# Nanobody design against the ribosomal processing cysteine protease Prp

The target is Prp from Eubacteriales: MLTARFKLDRQDRVVSFHLDGHAGTAVKGENIICAAASAIAQTAIGSLQDIARIEPDYQAEDGLIRCQVLYNSEDRDQLIQAASLMGSVRIGCMQLEDSYGSQYITCIDER

The starting nanobody, numbered sequentially: QVQLQESGGGLVQAGGSLRLSCAASGNTFGIFRMGWYRQAPGKEREFVAAITLLGSTKYADSVKGRFTISRDNAKNTVYLQMNSLKPEDTAVYYCASDQERYWGQGTQVTVSS

In silico complex, binder last:
Amino acid sequence: MLTARFKLDRQDRVVSFHLDGHAGTAVKGENIICAAASAIAQTAIGSLQDIARIEPDYQAEDGLIRCQVLYNSEDRDQLIQAASLMGSVRIGCMQLEDSYGSQYITCIDER
Amino acid sequence: QVQLQESGGGLVQAGGSLRLSCAASGNTFGIFRMGWYRQAPGKEREFVAAITLLGSTKYADSVKGRFTISRDNAKNTVYLQMNSLKPEDTAVYYCASDQERYWGQGTQVTVSS
Repeated sequence: MLTARFKLDRQDRVVSFHLDGHAGTAVKGENIICAAASAIAQTAIGSLQDIARIEPDYQAEDGLIRCQVLYNSEDRDQLIQAASLMGSVRIGCMQLEDSYGSQYITCIDER
Repeated sequence: QVQLQESGGGLVQAGGSLRLSCAASGNTFGIFRMGWYRQAPGKEREFVAAITLLGSTKYADSVKGRFTISRDNAKNTVYLQMNSLKPEDTAVYYCASDQERYWGQGTQVTVSS
């Protein structure tokens, strides 16, 4: 089972996300949800670097992907880009939960 | 689960050039920003240069205009072209990825006067 935790600020921007765990590894087909969540999260990290041009505080390894953005830039476009990219991870993971069920991926919002 | 291997170090006279390479192997998906760091004897490891997946670069002030970082994504390899070398560039040069989670073993660069 995969847990996706999202910390939201007062403006409903995703400040951090933490993907922890792994959908079971006993059957190859059951890992598709982990692969999808990993692709969503890591694409956002790379896009923060190349599109928003910020360096997030992140860690990506087997069983764990975490990422945090401080939203401290004076460039308003950069803040919007970062918030949108971080927010897309939450949307993607919620779609996975809605489509496949909470026994595979559970999304948790925290303030 | 990612291995980084540096090469291209050596002894060079001041004003000379070297090109360092860093080949990444293993599970390279999700390796976006890569960089070079260096550590001179008796000093702390310092940032030299970094490059994103799509080629955006960043340099330490001490190397701007002299060093060029580049990458070949098809080969999972990052390069550091070092020109106009100075004795103060003498250090062990390290390749790093993923917020400095993966490091190579380093390659020695020695610049003699």

Every structure and outcome here comes from computational prediction, and none from an assay.

## CDR2 at target D50

Round 1 tries T52N on the starting design, the first incumbent, whose T52 hydrogen-bonds to target D50. The predicted effect is to weaken binding. The variant cannot be placed reliably on the target. Asparagine can also donate hydrogen bonds, but perhaps not from the position that threonine's hydroxyl occupies.

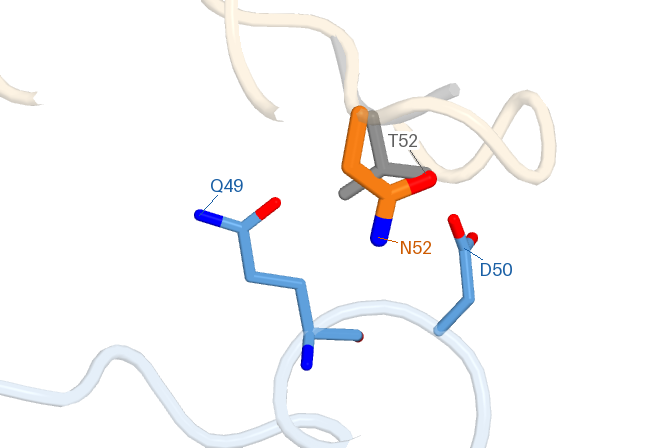
T52N is overlaid on the earlier pose near target Q49 and D50, with the old side chain gray, the new one orange and target residues blue. In every panel, a dashed line is a polar contact in that particular model; the text follows the consensus of the predictions, so the two can differ.

## CDR3 along the target strand

Round 2 makes D98Q, replacing an aspartate that only grazes target Y58. Predicted affinity is gained, and the variant becomes the incumbent. Q98 lies against target Y58 and A60 and hydrogen-bonds to the A60 backbone, while binder R101 moves its salt bridge from target E61 to D57. A longer, neutral amide probably suits this acid-flanked strand better than another carboxylate.

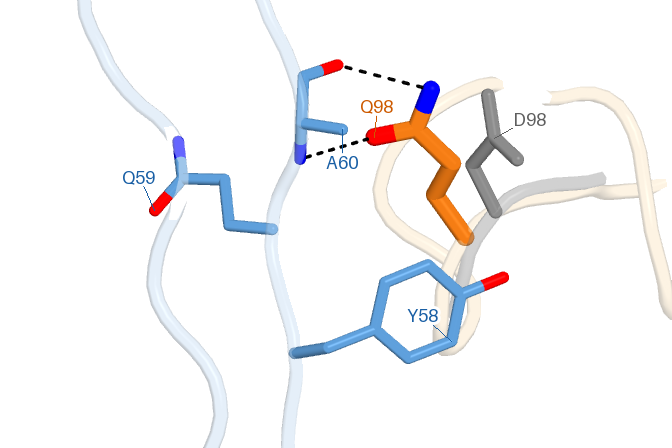
D98Q is shown with target Y58, Q59 and A60.

Round 3 tests R101N. Besides its salt bridge to target D57, R101 bonds to the Y58 backbone and rests on Q59, though it lies near the like-charged R66. The mutation is predicted to make the binder less potent than the incumbent. N101 merely brushes target Q59 and A60, and binder Q98 loses its hydrogen bond to A60. Arginine's reach and charge appear to outweigh any repulsion.

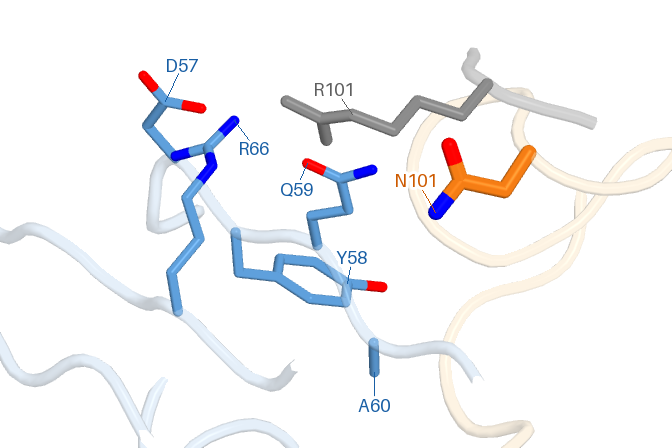
R101N is shown with target D57, Y58, Q59, A60 and R66.

Round 4 brings Q98Y, changing the glutamine that contacts target Y58 and bonds to the A60 backbone. The calculation gives much weaker binding. No dependable bound structure emerges, possibly because a rigid ring cannot fit where the flexible amide meets the strand.

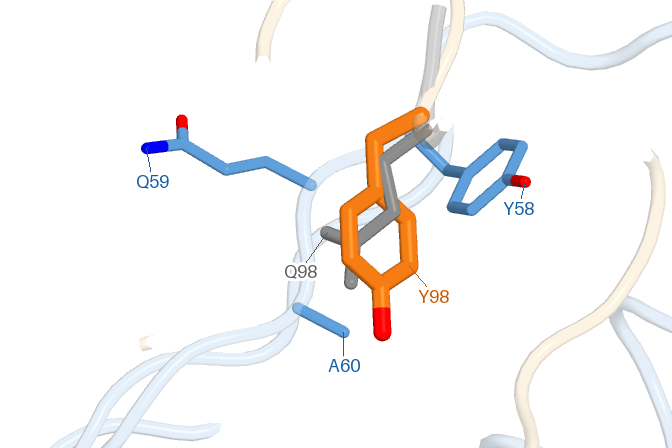
Q98Y is shown with target Y58, Q59 and A60.

## CDR1 at target Q49 and E55

Round 5 makes R33T. Binder R33 hydrogen-bonds through its backbone to target Q49, while its side chain lies against E55 and forms a salt bridge with it. Judged against the incumbent, the variant's predicted hold is far looser. Its placement is uncertain, but a short, neutral threonine is unlikely to replace the link to E55.

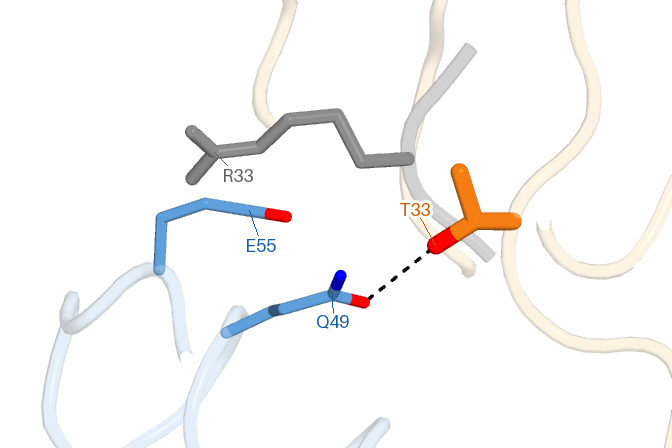
R33T is shown with target Q49 and E55.

Round 6 tries R33S on the same arginine, the partner of target Q49 and E55. This mutation is predicted to weaken binding greatly. The complex is again unresolved. Since serine is unbranched, the common problem is more likely lost length and charge than threonine's branching.

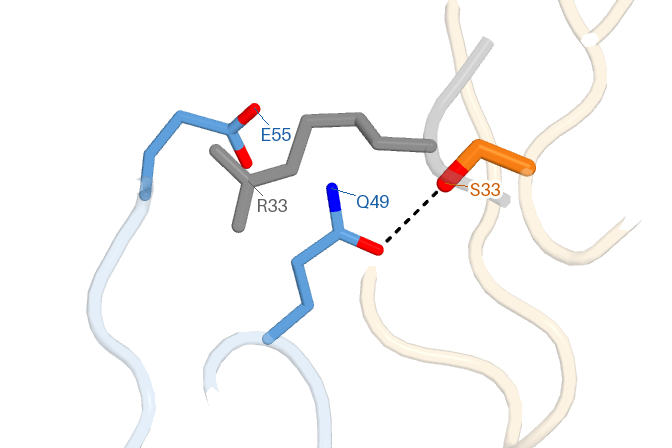
R33S is shown with target Q49 and E55.

## The CDR2 tip

Round 7 introduces L54H. Binder L54 rests against target D50 and hydrogen-bonds to it through the backbone. A great deal of predicted affinity is lost. The model finds no convincing arrangement, so contacts offer no explanation, although a polar ring might be awkward beside this backbone bond.

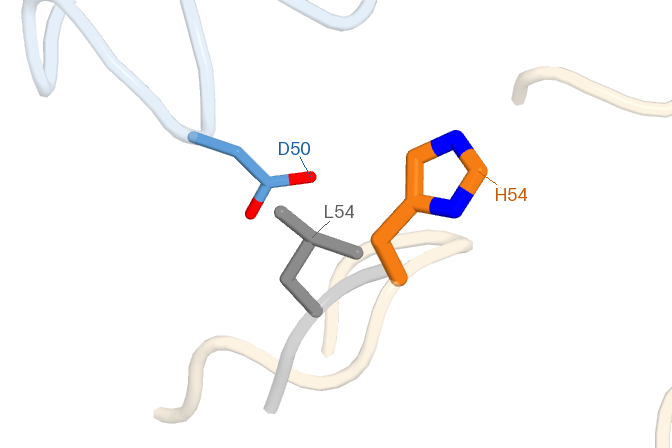
L54H is shown with target D50.

Round 8 makes L53F, at a residue that meets target D50 through a backbone hydrogen bond. The mutation is predicted to render the binder more potent, and it joins Q98 in the incumbent. F53 keeps that bond and adds no contact of its own. Elsewhere, binder S56 gains a hydrogen bond to target R53, binder Q98 reaches target Q59, and binder F32 trades target G46 for A60. The benefit may be indirect, arising from how the loops settle.

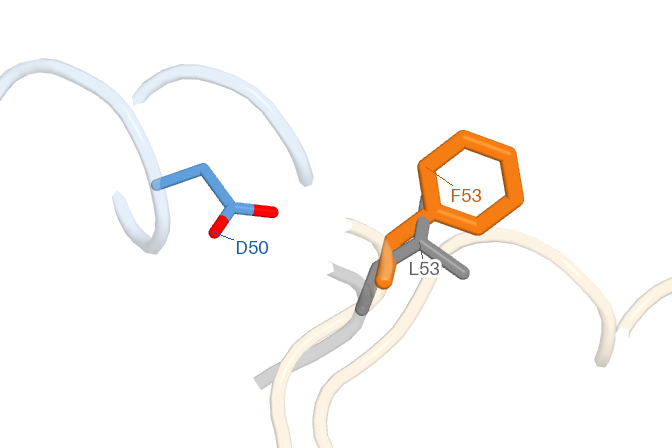
L53F is shown with target D50.

## The arginines of CDR3 and CDR1

Round 9 tests R101F, replacing the arginine that engages target D57, Q59 and the Y58 backbone. Computed binding is weaker. F101 still leans on Q59 but makes neither the salt bridge nor the hydrogen bond, and binder F32 and Q98 lose touch with target A60. Together with R101N, this suggests that neither polarity nor bulk alone can stand in for arginine.

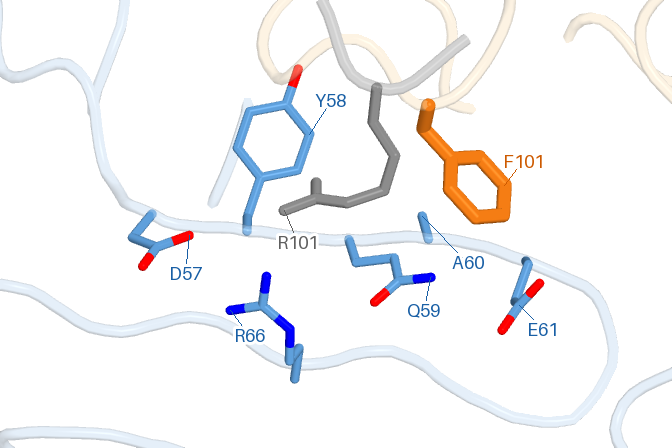
R101F is shown with target D57, Y58, Q59, A60, E61 and R66.

Round 10 tries R33Q. In this incumbent, R33 touches target Q49, bonds to it through the backbone and pairs with E55. The variant's modelled hold is looser. Q33 preserves the backbone bond but loses the salt bridge and the packing against Q49. The setback is smaller than threonine or serine caused in the earlier incumbent, suggesting that length helps as well as charge.

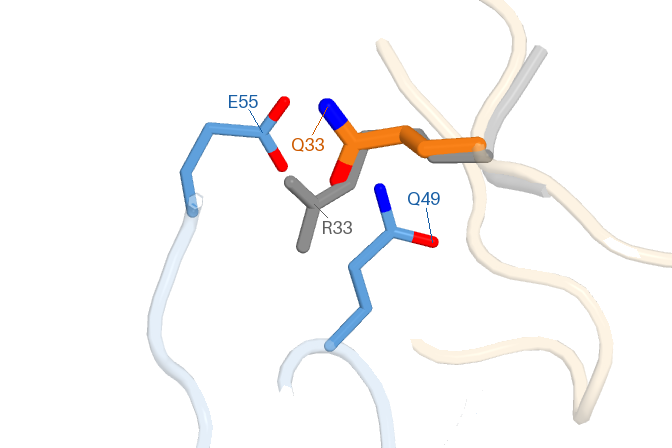
R33Q is shown with target Q49 and E55.

## CDR2 position 54

Round 11 makes L54G, removing the side chain that lies against target D50. The predicted effect is to leave binding about as it is, so the incumbent keeps leucine. G54 retains the backbone bond to D50, although binder F53 loses its own and binder R101 loses its salt bridge to target D57. The main chain seems to matter more here than leucine's packing.

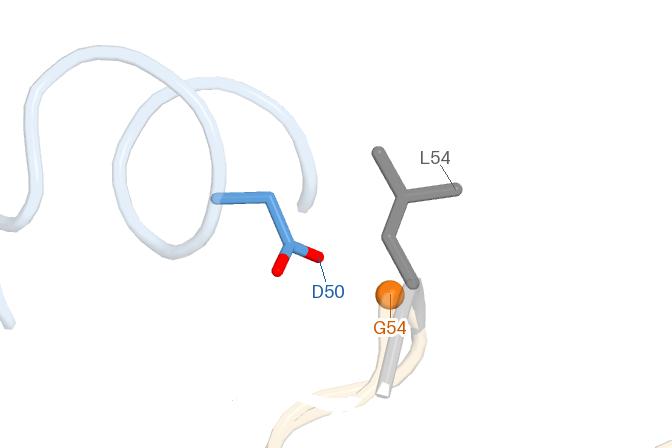
L54G is shown with target D50.

Round 12 tests L54R, replacing the same leucine beside target D50. Affinity is expected to fall. R54 keeps both the packing and the backbone bond, but forms no salt bridge with the aspartate. Binder T52 and F53 lose contacts with D50, though glycine causes that too without penalty. With the histidine result, this hints that large polar side chains are poorly accommodated.

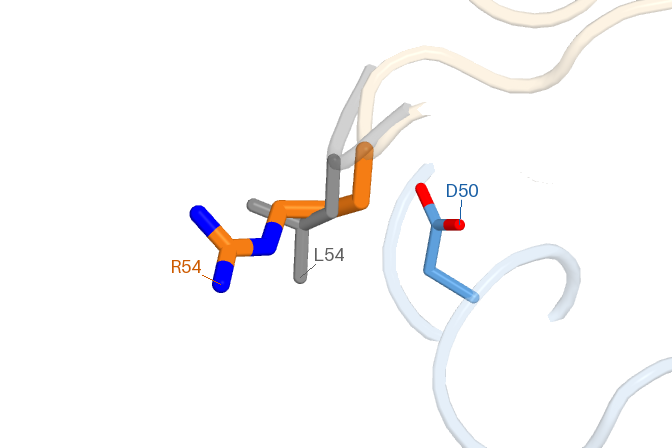
L54R is shown with target D50.

## CDR3 from target E55 to E61

Round 13 makes Y102T, changing a tyrosine that hydrogen-bonds to target Q59 and E61. The mutation is predicted to leave the binder far less potent. T102 makes no lasting contact, the binder shifts, and its F32 comes away from target I45, Y58 and A60. Tyrosine probably anchors the pose by holding its hydroxyl at a distance threonine cannot span.

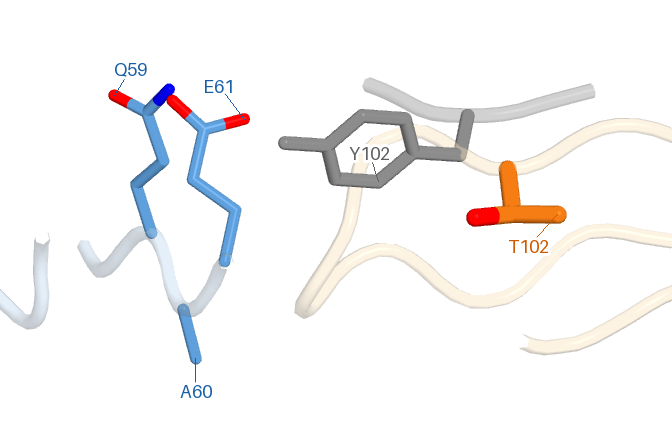
Y102T is shown with target Q59, A60 and E61.

Round 14 tries Q99N. Binder Q99 lies along target E55, D57 and Y58 and bonds to the backbone at P56 and Y58. Computed binding is tighter, and N99 enters the incumbent. It keeps the backbone bonds and the contact with Y58, and adds a hydrogen bond to E55. The shorter side chain seems to place its amide better among these partners.

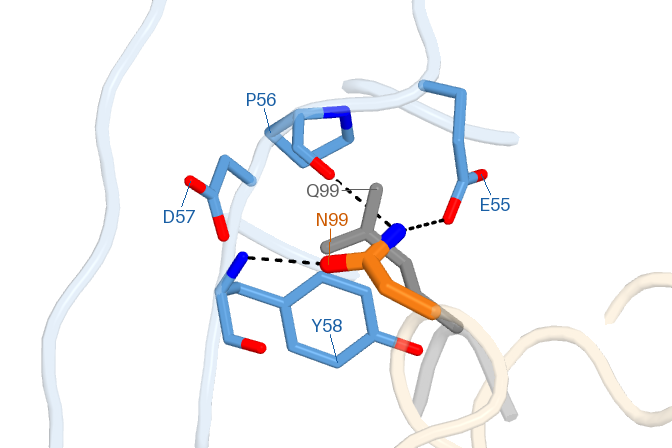
Q99N is shown with target E55, P56, D57 and Y58.

## The phenylalanines facing the target helix

Round 15 introduces F29D in CDR1, where F29 sits against target Q42. Relative to the incumbent, the predicted hold is much looser. No trustworthy complex is obtained. A small, charged side chain probably cannot replace the broad nonpolar face that the ring offers the helix.

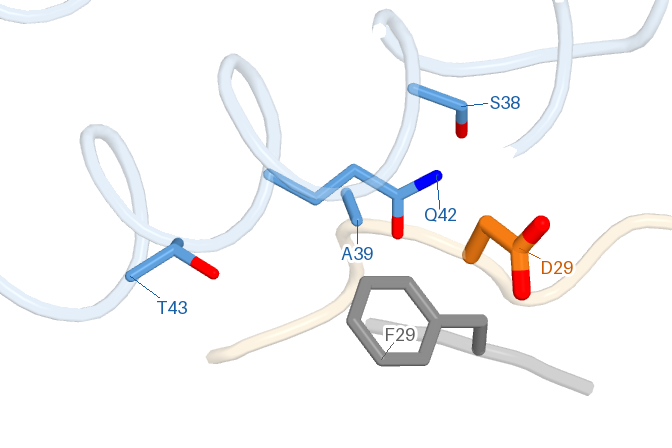
F29D is overlaid on the earlier pose near target S38, A39, Q42 and T43.

Round 16 makes F53D in CDR2, where F53 now has only marginal contact with target D50. The mutation is predicted to weaken binding sharply. D53 is just as marginal, so contacts do not explain the drop. Repulsion from D50, or loss of a hydrophobic residue that supports the loop, could be responsible.

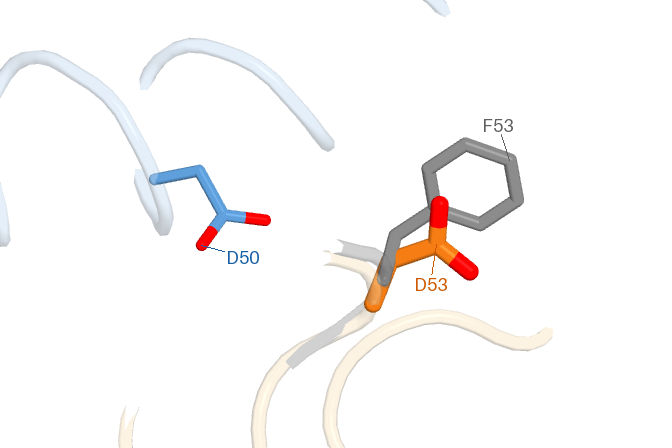
F53D is shown with target D50.

## CDR3 beside target Y58 and A60

Round 17 tests Q98D, restoring the starting residue where Q98 contacts target Y58, Q59 and A60 and bonds to the A60 backbone. Much predicted affinity is lost. D98 only skims Y58, and binder N99 loses its hydrogen bonds to target E55 and P56. Binder R101 returns to target A60 and E61, evidently without compensating. Glutamine thus appears to support its neighbours as well as make its own contacts.

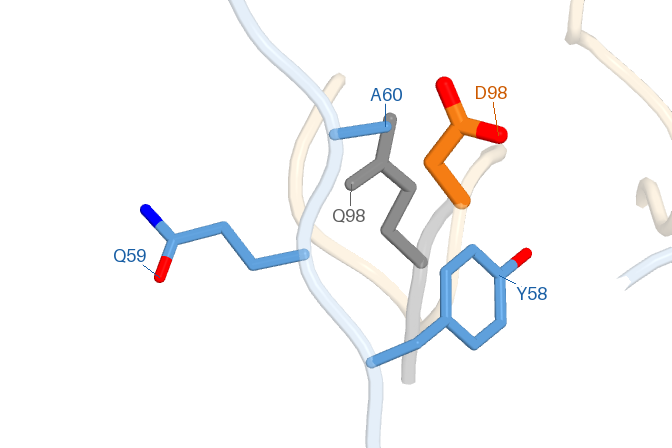
Q98D is shown with target Y58, Q59 and A60.

## The resulting interface

The best design carries L53F, D98Q and Q99N. It is predicted to bind far better than the start, with moderate confidence in the modelled interface.

Its sequence is: QVQLQESGGGLVQAGGSLRLSCAASGNTFGIFRMGWYRQAPGKEREFVAAITFLGSTKYADSVKGRFTISRDNAKNTVYLQMNSLKPEDTAVYYCASQNERYWGQGTQVTVSS

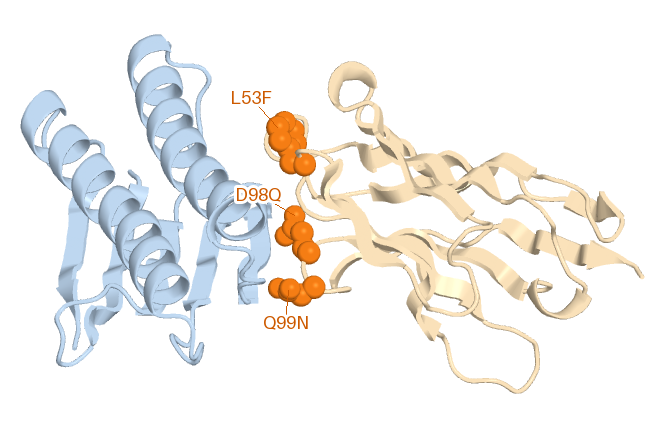
The final complex is shown with the target pale blue, the binder pale orange and the side chains that differ from the start as orange spheres.

## What Prp wants from a binder

Along target E55 to E61, the predictions favor hydrogen bonds from side chains of the right length. That means glutamine at binder position 98 and asparagine at 99 for the strand's backbone, arginine at 101 for D57, and tyrosine at 102 for Q59 and E61. Aspartate or tyrosine at 98, asparagine or phenylalanine at 101, and threonine at 102 are all disfavored.

On the helix, the predictions favor keeping binder F29 against target Q42. Binder F32 spans target Q42, I45, G46 and Y58, though it is never mutated. Arginine is preferred at binder position 33, especially over short side chains. Its salt bridge to target E55 is absent from the final model, however, leaving the backbone bond to Q49, so charge pairing may not be the whole explanation.

Around target D50, the predictions favor the hydroxyl of binder T52, phenylalanine at 53, and a backbone hydrogen bond from 54, where leucine and glycine serve about equally. They argue against asparagine at 52, histidine or arginine at 54, and aspartate in place of either F29 or F53.